# Minibinder mutants against carboxylesterase YbfK

The target was carboxylesterase YbfK from Pseudonocardiaceae: MLGAFTDRKAQERYFAVYAEVLRKWPVPAEELDIPTKFGPTRVRRSGPEHGSPIVLLHGVMGSSLSWYPHLAELAAHHPVYAVDSIGEPGHSVETASASTDDDLAEWLSEVLAALGQEKAYLAGVSRGGYLALNLATRSADRIAGVIGLEPAGFAEINVPKFLLWSLREICLWLLPSAIQRRIVAGDPAVRRTLRPLLFASMKYQARLPPQHVFTDDDLRAIEVPVCLVLGERSHIHRAREVAARVAKLNPRISTEIVPKTSHALTLQQPDLITTLVLDFVEADPA

Starting binder: MSEKNKAKGAFLDRLFDIYEELVKAILEQVFNPEKYAKKLIEVLKKFRKHAKKLREKVKELPPEEDMTEAIKEFLEDLEDDLK

Co-folded model of the target and the binder:
């Protein structure tokens, strides 16, 4: 079964909203449609020709547009490639099911191979972090490093609790900006810009495979630098337990625990996240 | 009830209607809705309990006081349910 919008009106509304949010993209962009075994993948490229390339992978039911608040700074000195992930809403069109972790790694490997870059840094949020790390456990060929921002894959997700957290977060997005500023960190204008896209995406019926917890052997197999940025108040894992675990398994994996920050860290701490990504990408090669 | 408090109440009613529509939509998107139906019902009951408490607090607010502290408490109550 392939992902699809519930009907044509839902699809049309989604892409109308997508186009409106795209107007917030803060730098010039070139849009690429990369053929893959699982369907064409939309990648939005910004930034100069030179510098360490950065590939951006969004969280579940997001899109490349979720990165718009970070793009001006990231693309100032780096080629940046923001991906609409296969099987999720966006301009990427799933034509064959990516139903296993091997399929997802093959998909991302095909995307990376088409970018004309020998190696790239991957920055991924939540499921996007999972996708990047999943490839990194299998191959280092096109990966210079991975920075996972609240990545999935480090604990079993309690679906009812995650649902309750998600409903709480949506409540925050619906509050007046003055109230948001007193309750939660981050810019309410960003939530207001992305909110119509979030609601339109809920009419997309995704067929995503289950996310697995990476085994010790998976993590030992990673041969590139990795940074895991973990929210202290995360609801998908216990940040200190993840940090302690990976420290025992692979010296290439570092962690950064962000205080007072939940799974919504890119919205709560956008400037810090941008700084951490740039620091990681601009660090001397190991 | 003041016009400011009627507006707060109307906003909360709209918010909670959207919430229940979203929970129903999420259930339709899960791969195995029968597996999660019991847990989803429990989530909705907890949310409705806290939403009712918030409505009662907002109803009794002085008209000049905004909903911020009541909403903070509501969000904290939901967070406690995550523990």
């Amino acid at each position: 079964m392939l992902g699809a919008f519930t009907d044509r009106k839902a699809q049309e509304r989604y892409f109308a909203v997508y186009a409106e949010v795209l107007r917030k993209w803060p730098v010039p962009a070139e849009e690429l449609d990369i053929p893959t075994k699982f369907g064409p993948t939309r990648v939005r490229r910004s930034g100069p020709e030179h510098g360490s390339p950065i590939v951006l992978l969004h969280g579940v039911m997001g899109s490349s547009l979720s990165w718009y608040p970070h793009l001006a700074e990231l693309a100032a000195h780096h080629p940046v490639y923001a991906v609409d992930s296969i099987g999720e809403p966006g301009h990427s069109v799933e034509t064959a099911s990516a139903s296993t972790d091997d399929d997802l790694a093959e998909w991302l490997s095909e995307v990376l191979a088409a970018l004309g870059q020998e190696k790239a840094y991957l920055a991924g949020v939540s499921r996007g972090g999972y996708l990047a790390l999943n490839l990194a456990t299998r191959s280092a060929d096109r990966i210079a490093g991975v920075i996972g921002l609240e990545p999935a894959g480090f604990a079993e997700i309690n679906v009812p609790k995650f649902l309750l957290w998600s409903l709480r977060e949506i409540c925050l997005w619906l509050l007046p900006s003055a109230i948001q500023r007193r309750i939660v960190a981050g810019d309410p204008a960003v939530r207001r810009t992305l909110r119509p896209l979030l609601f339109a995406s809920m009419k997309y019926q995704a067929r995503l495979p289950p996310q697995h917890v990476f085994t010790d052997d998976d993590l030992r197999a990673i041969e590139v630098p990795v940074c895991l940025v973990l929210g202290e108040r995360s609801h998908i894992h216990r940040a200190r337990e993840v940090a302690a675990r990976v420290a025992k398994l692979n010296p290439r994996i570092s962690t950064e625990i962000v205080p007072k920050t939940s799974h919504a860290l890119t919205l709560q701490q956008p400037d810090l996240i941008t700084t951490l990504v740039l620091d990681f990408v601009e660090a001397d090669p190991a | 009830m003041s016009e400011k408090n009627k507006a707060k109440g109307a906003f909360l009613d709209r918010l909670f209607d959207i919430y229940e529509e979203l929970v129903k939509a999420i259930l339709e998107q899960v791969f195995n809705p029968e597996k999660y139906a019991k847990k989803l019902i429990e989530v909705l009951k907890k949310f409705r309990k806290h939403a009712k408490k918030l409505r009662e607090k907002v109803k009794e607010l002085p008209p000049e006081e905004d909903m911020t502290e009541a909403i903070k408490e509501f969000l904290e109550d939901l967070e406690d349910d995550l523990k």

All structures and effects on binding were computed predictions, presumably reasonable but not measured.

## E79D

Predicted binding after E79D was far better than that of the starting binder. In binder helix 3, E79 had formed a salt bridge with target R168 and a hydrogen bond to target H235. D79 gave up the hydrogen bond but kept the salt bridge and also packed against R168, suggesting that the shorter acid fitted this arginine better. This mutant became the parent sequence.

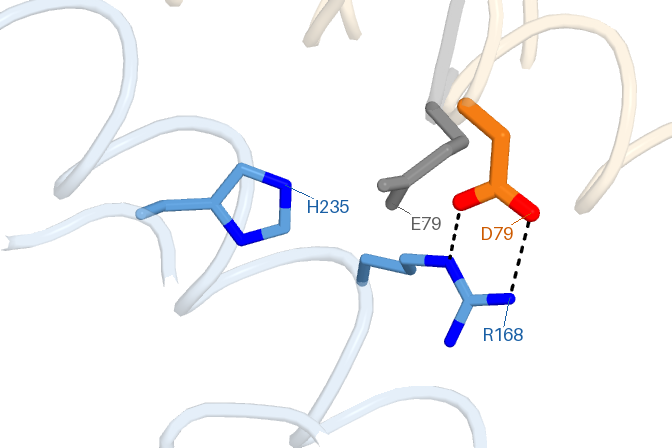
E79D is shown with the old side chain in gray, the new one in orange, and target R168 and H235 in blue. Here and below, any dashes link polar atoms that lie close in one sampled model; some don't hold up in repeat predictions, and the text doesn't count them.

## F11D

When F11D was introduced, modelled binding weakened greatly. F11, in binder helix 1, had rested on target L174 and L175, whereas aspartate made no lasting contact. A small, charged group probably could not cover these leucines. The parent sequence was retained.

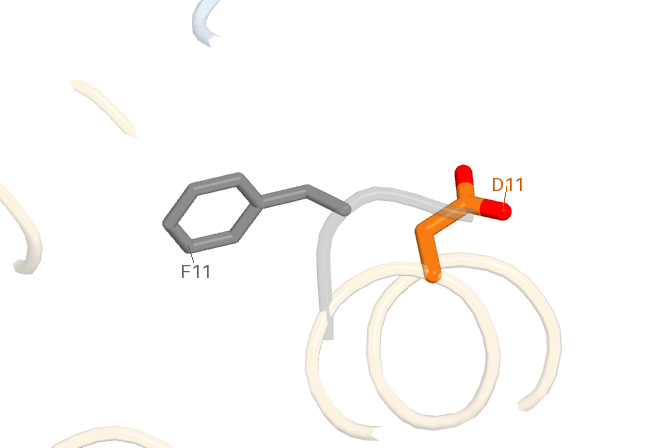
F11D is shown with the old binder overlaid on the new pose.

## L27Y/D66Y/I71Y

The L27Y/D66Y/I71Y mutant's predicted affinity fell sharply, and it was dropped. Binder position 27 lost its glancing contacts with target V159 and L163, and loop position 66 lost its salt bridge to target R182. In helix 3, binder Y71 kept target L175 but exchanged I183 for I179. The missing charge pair may have mattered, although no mutation was tested alone.

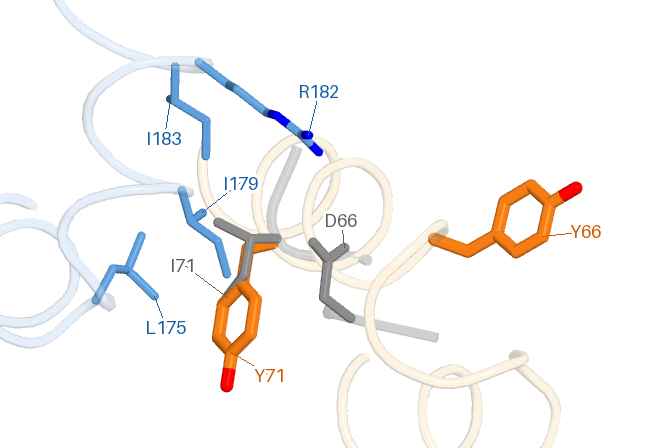
I71Y and D66Y are shown with target L175, I179, R182 and I183.

## L82F

Introduced into the parent sequence, L82F was a large setback for predicted binding and was not kept. Near the end of binder helix 3, leucine had nestled among target K161, L164, W165 and H235. Phenylalanine packed only against L164, although its backbone hydrogen-bonded to K161. The rigid ring apparently fitted this site less well.

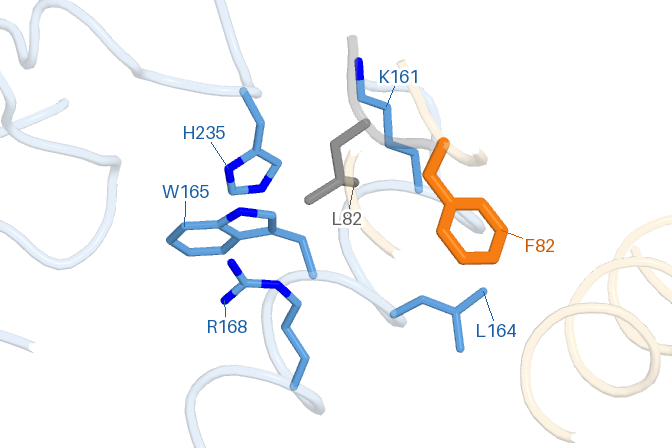
L82F is shown with target K161, L164, W165, R168 and H235.

## F31I

Computed binding after F31I was far worse than that of the parent sequence, which was retained. Binder loop residue F31 had lain against target I157, V159 and F162. Isoleucine held no stable contact, and the binder shifted, losing the salt bridge from its E21 to target K203. This hydrophobic patch seemed to need the ring's reach.

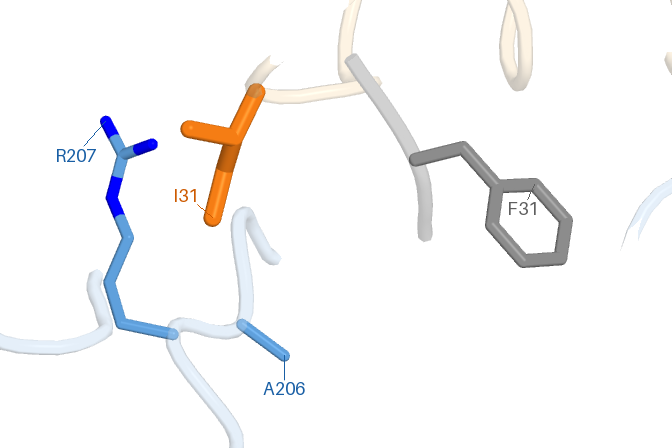
F31I is shown with target A206 and R207, the old binder overlaid on the new pose.

## L15W/L27D/V43D

With L15W/L27D/V43D introduced, binding was predicted to weaken, and the mutant was dropped. Binder W15 kept target C171 and L174, adding L175 and a hydrogen bond to the C171 backbone. Binder D27 made no persistent contact, while D43 in helix 2 kept target L164 but lost P160 and L163. The pose also moved. Placing acids beside a nonpolar surface may have outweighed any benefit from tryptophan.

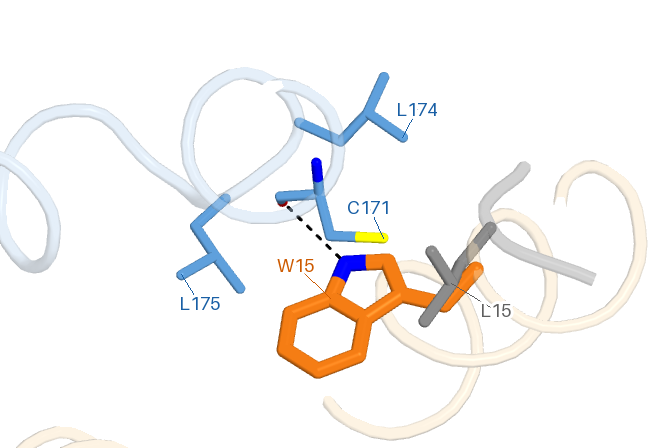
L15W is shown with target C171, L174 and L175.

## L40Y

The L40Y mutant's predicted affinity decreased, leaving the parent sequence unchanged. In binder helix 2, leucine had only grazed target L163, whereas tyrosine packed against both V159 and L163. However, binder E21, V23 and I26 lost contacts with target K203, L163 and F162, respectively, so the added bulk may have disturbed helix 1.

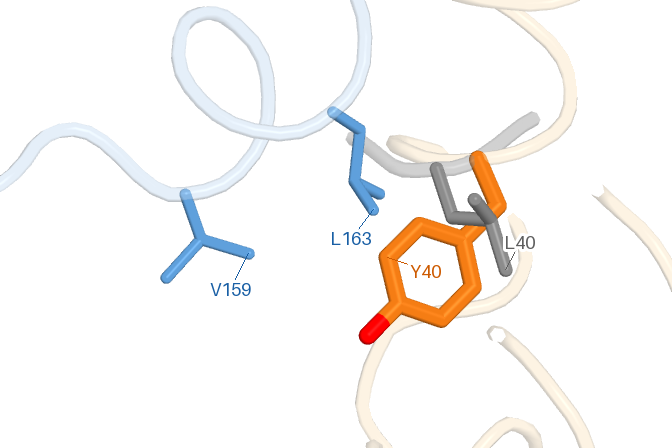
L40Y is shown with target V159 and L163.

## L15M/L22Y/Y36D

Introduced together, L15M/L22Y/Y36D improved predicted binding and gave the new parent sequence. In helix 1, binder Y22 kept leucine's contacts with target I170 and M202 and also reached M61, S166 and L198. Binder M15 touched target L174 and L175 instead of C171 and L174, while binder D36 stayed against target V159. The broader packing of Y22 was a plausible contributor, but its effect was not isolated.

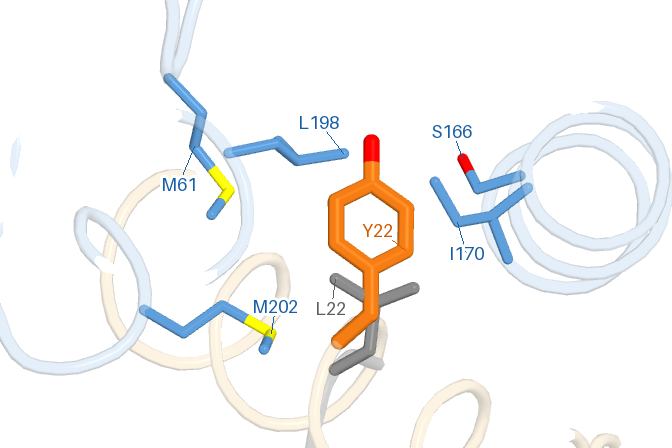
L22Y is shown with target M61, S166, I170, L198 and M202.

## V43M

Modelled binding after V43M was worse than that of the parent sequence, so valine stayed. Methionine in binder helix 2 kept target P160 and L164 but lost L163, and binder Y22 lost target L198. Although contacts appeared elsewhere, compact valine probably sat better against this target helix.

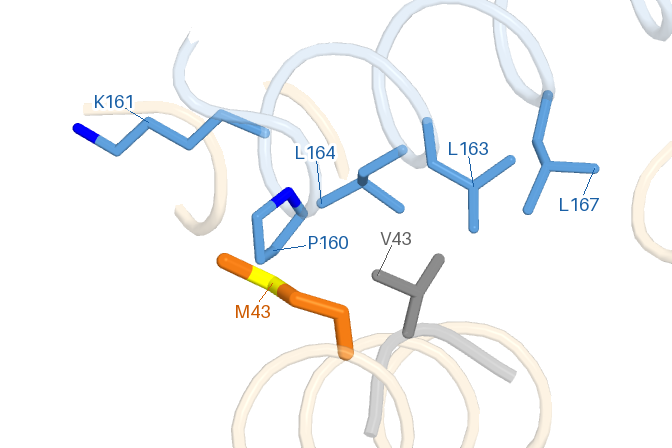
V43M is shown with target P160, K161, L163, L164 and L167.

## Q29K/V30E/D79F

When Q29K/V30E/D79F was introduced, predicted binding weakened greatly, and the mutant was dropped. Binder Q29 had hydrogen-bonded to the target backbone at S201, Y204 and L208, binder V30 had touched target V60, and binder D79 had paired with target R168. The mutant could not be placed reliably, so its contacts were unknown, although phenylalanine cannot form a salt bridge.

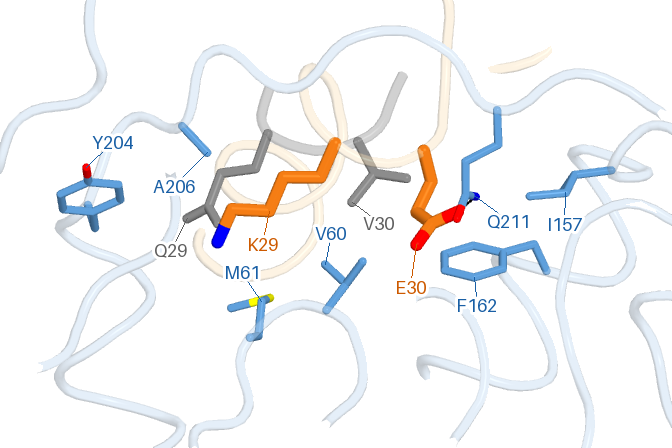
Q29K and V30E are shown with target V60, M61, I157, F162, Y204, A206 and Q211.

## E28N

The E28N mutant's predicted affinity was roughly maintained. In binder helix 1, glutamate had only brushed target A206 and R207, and asparagine brushed A206, consistent with a peripheral position. The mutation was not carried forward.

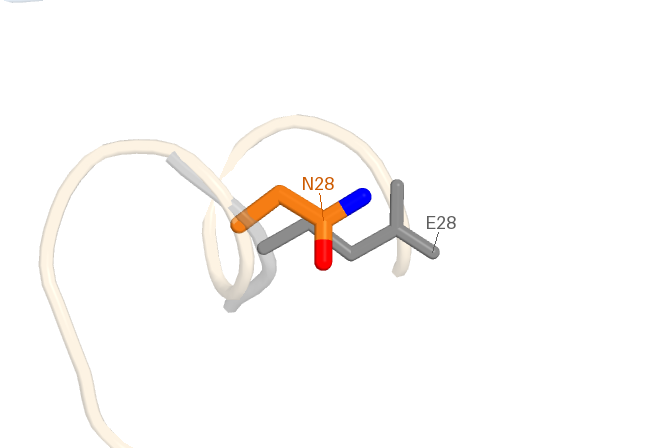
E28N is shown in close-up.

## Q29F/D36M/T68F

In this binder, Q29F/D36M/T68F was a large setback for computed binding and was not kept. Binder F29 packed widely, including against target V60, M61 and Y204, but lost the hydrogen bonds to the target backbone. Binder M36 still touched target V159, and binder F68 stayed on target R182 and I183 without threonine's hydrogen bond to R182. Extra packing apparently did not replace the polar contacts, although the individual effects were unresolved.

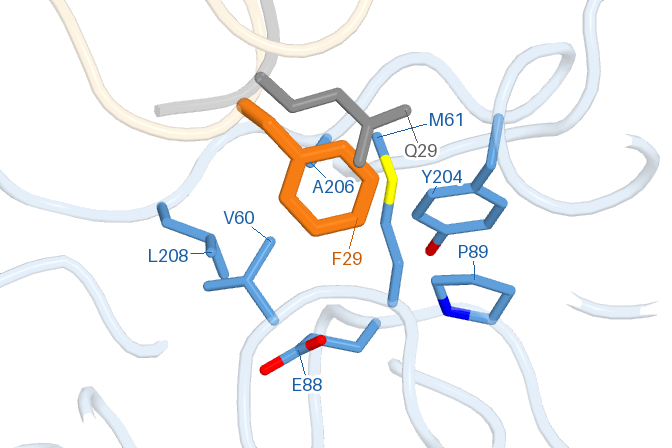
Q29F is shown with target V60, M61, E88, P89, Y204, A206 and L208.

## D79W

Predicted binding after D79W was worse than that of the parent sequence, which was retained. Tryptophan lay against target R168 and R233, but the salt bridge to R168 was gone. Charge pairing seemed more valuable here than aromatic surface.

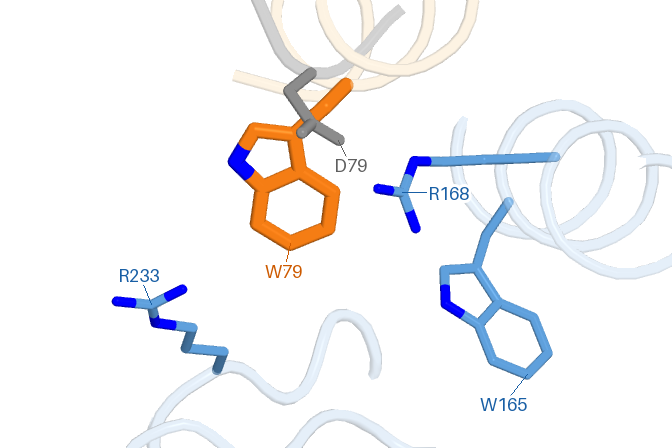
D79W is shown with target W165, R168 and R233.

## E42D/D66Y/L75R

With E42D/D66Y/L75R introduced, binding was expected to weaken greatly, and the mutant was dropped. Binder E42 had made no stable contact, D66 had paired with target R182, and binder L75 had packed against target R168 and I183. No dependable pose emerged, so a lost salt bridge and repulsion between arginines remained only possible explanations.

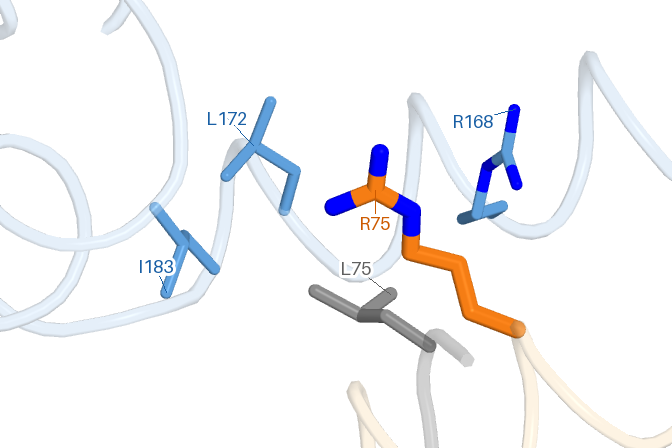
L75R is shown with target R168, L172 and I183.

## Y19A

The Y19A mutant's predicted affinity increased greatly, and it became the parent sequence. In binder helix 1, tyrosine had contacted target L167, I170, C171 and L174, whereas alanine touched only I170. Elsewhere, binder I26 and Q29 gained packing against target M61, and the backbone of binder L82 hydrogen-bonded to target K161. Removing the ring may have let the binder settle more favorably.

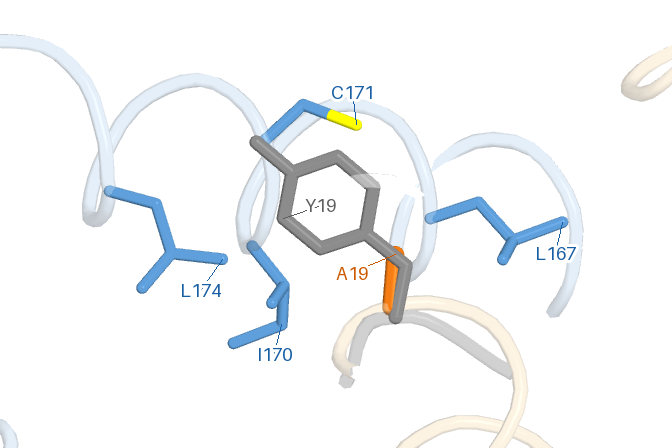
Y19A is shown with target L167, I170, C171 and L174.

## M15V

Introduced into the parent sequence, M15V was about neutral for predicted binding and was not adopted. Both side chains packed from binder helix 1 against target C171 and L174, suggesting that a smaller hydrophobic residue sufficed.

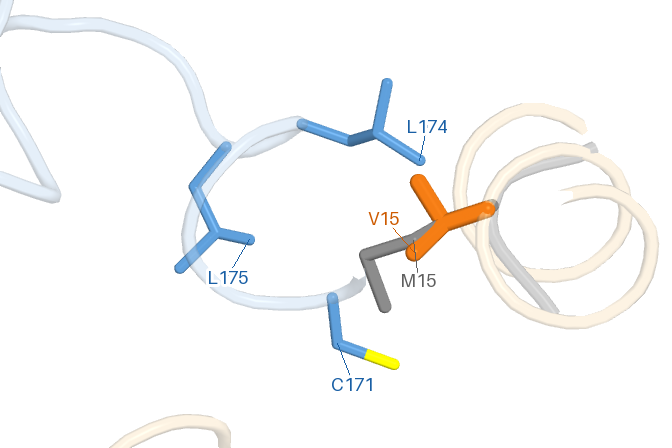
M15V is shown with target C171, L174 and L175.

## L15M/Y19A/L22Y/Y36D/E79D

The best design, predicted to bind far better than the starting binder, carried these five mutations: MSEKNKAKGAFLDRMFDIAEEYVKAILEQVFNPEKDAKKLIEVLKKFRKHAKKLREKVKELPPEEDMTEAIKEFLEDLDDDLK

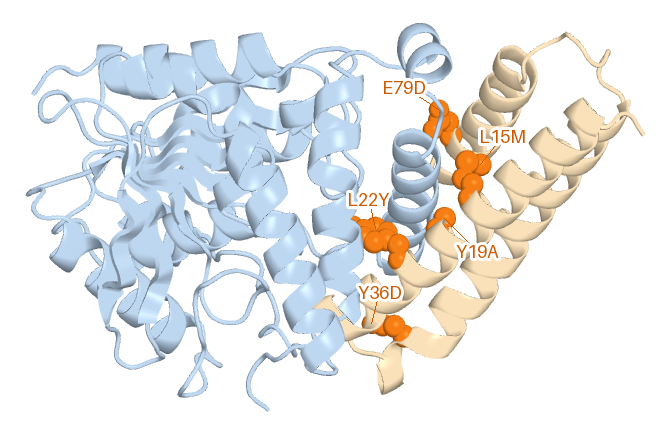
The final complex is shown with the target in pale blue, the binder in pale orange and the mutated side chains as orange spheres.

The predictions favored nonpolar coverage of the target's surface from I157 to I183, with side-chain size matched to each site. On the binder, this meant phenylalanine at 11 and 31, methionine or valine at 15, alanine at 19, valine at 43, and leucine at 40 and 82. Binder Y22 reached target M61 and L198, although it was tested only in combination.

The favored polar contacts were a short acid at binder position 79 against target R168 and, on evidence from combined mutations, binder Q29 against the target backbone and binder D66 and T68 against target R182. The predictions disfavored charges on the hydrophobic face, aromatic replacements for these polar residues, and extra bulk at binder positions 19, 40, 43 and 82, even where it added local contacts.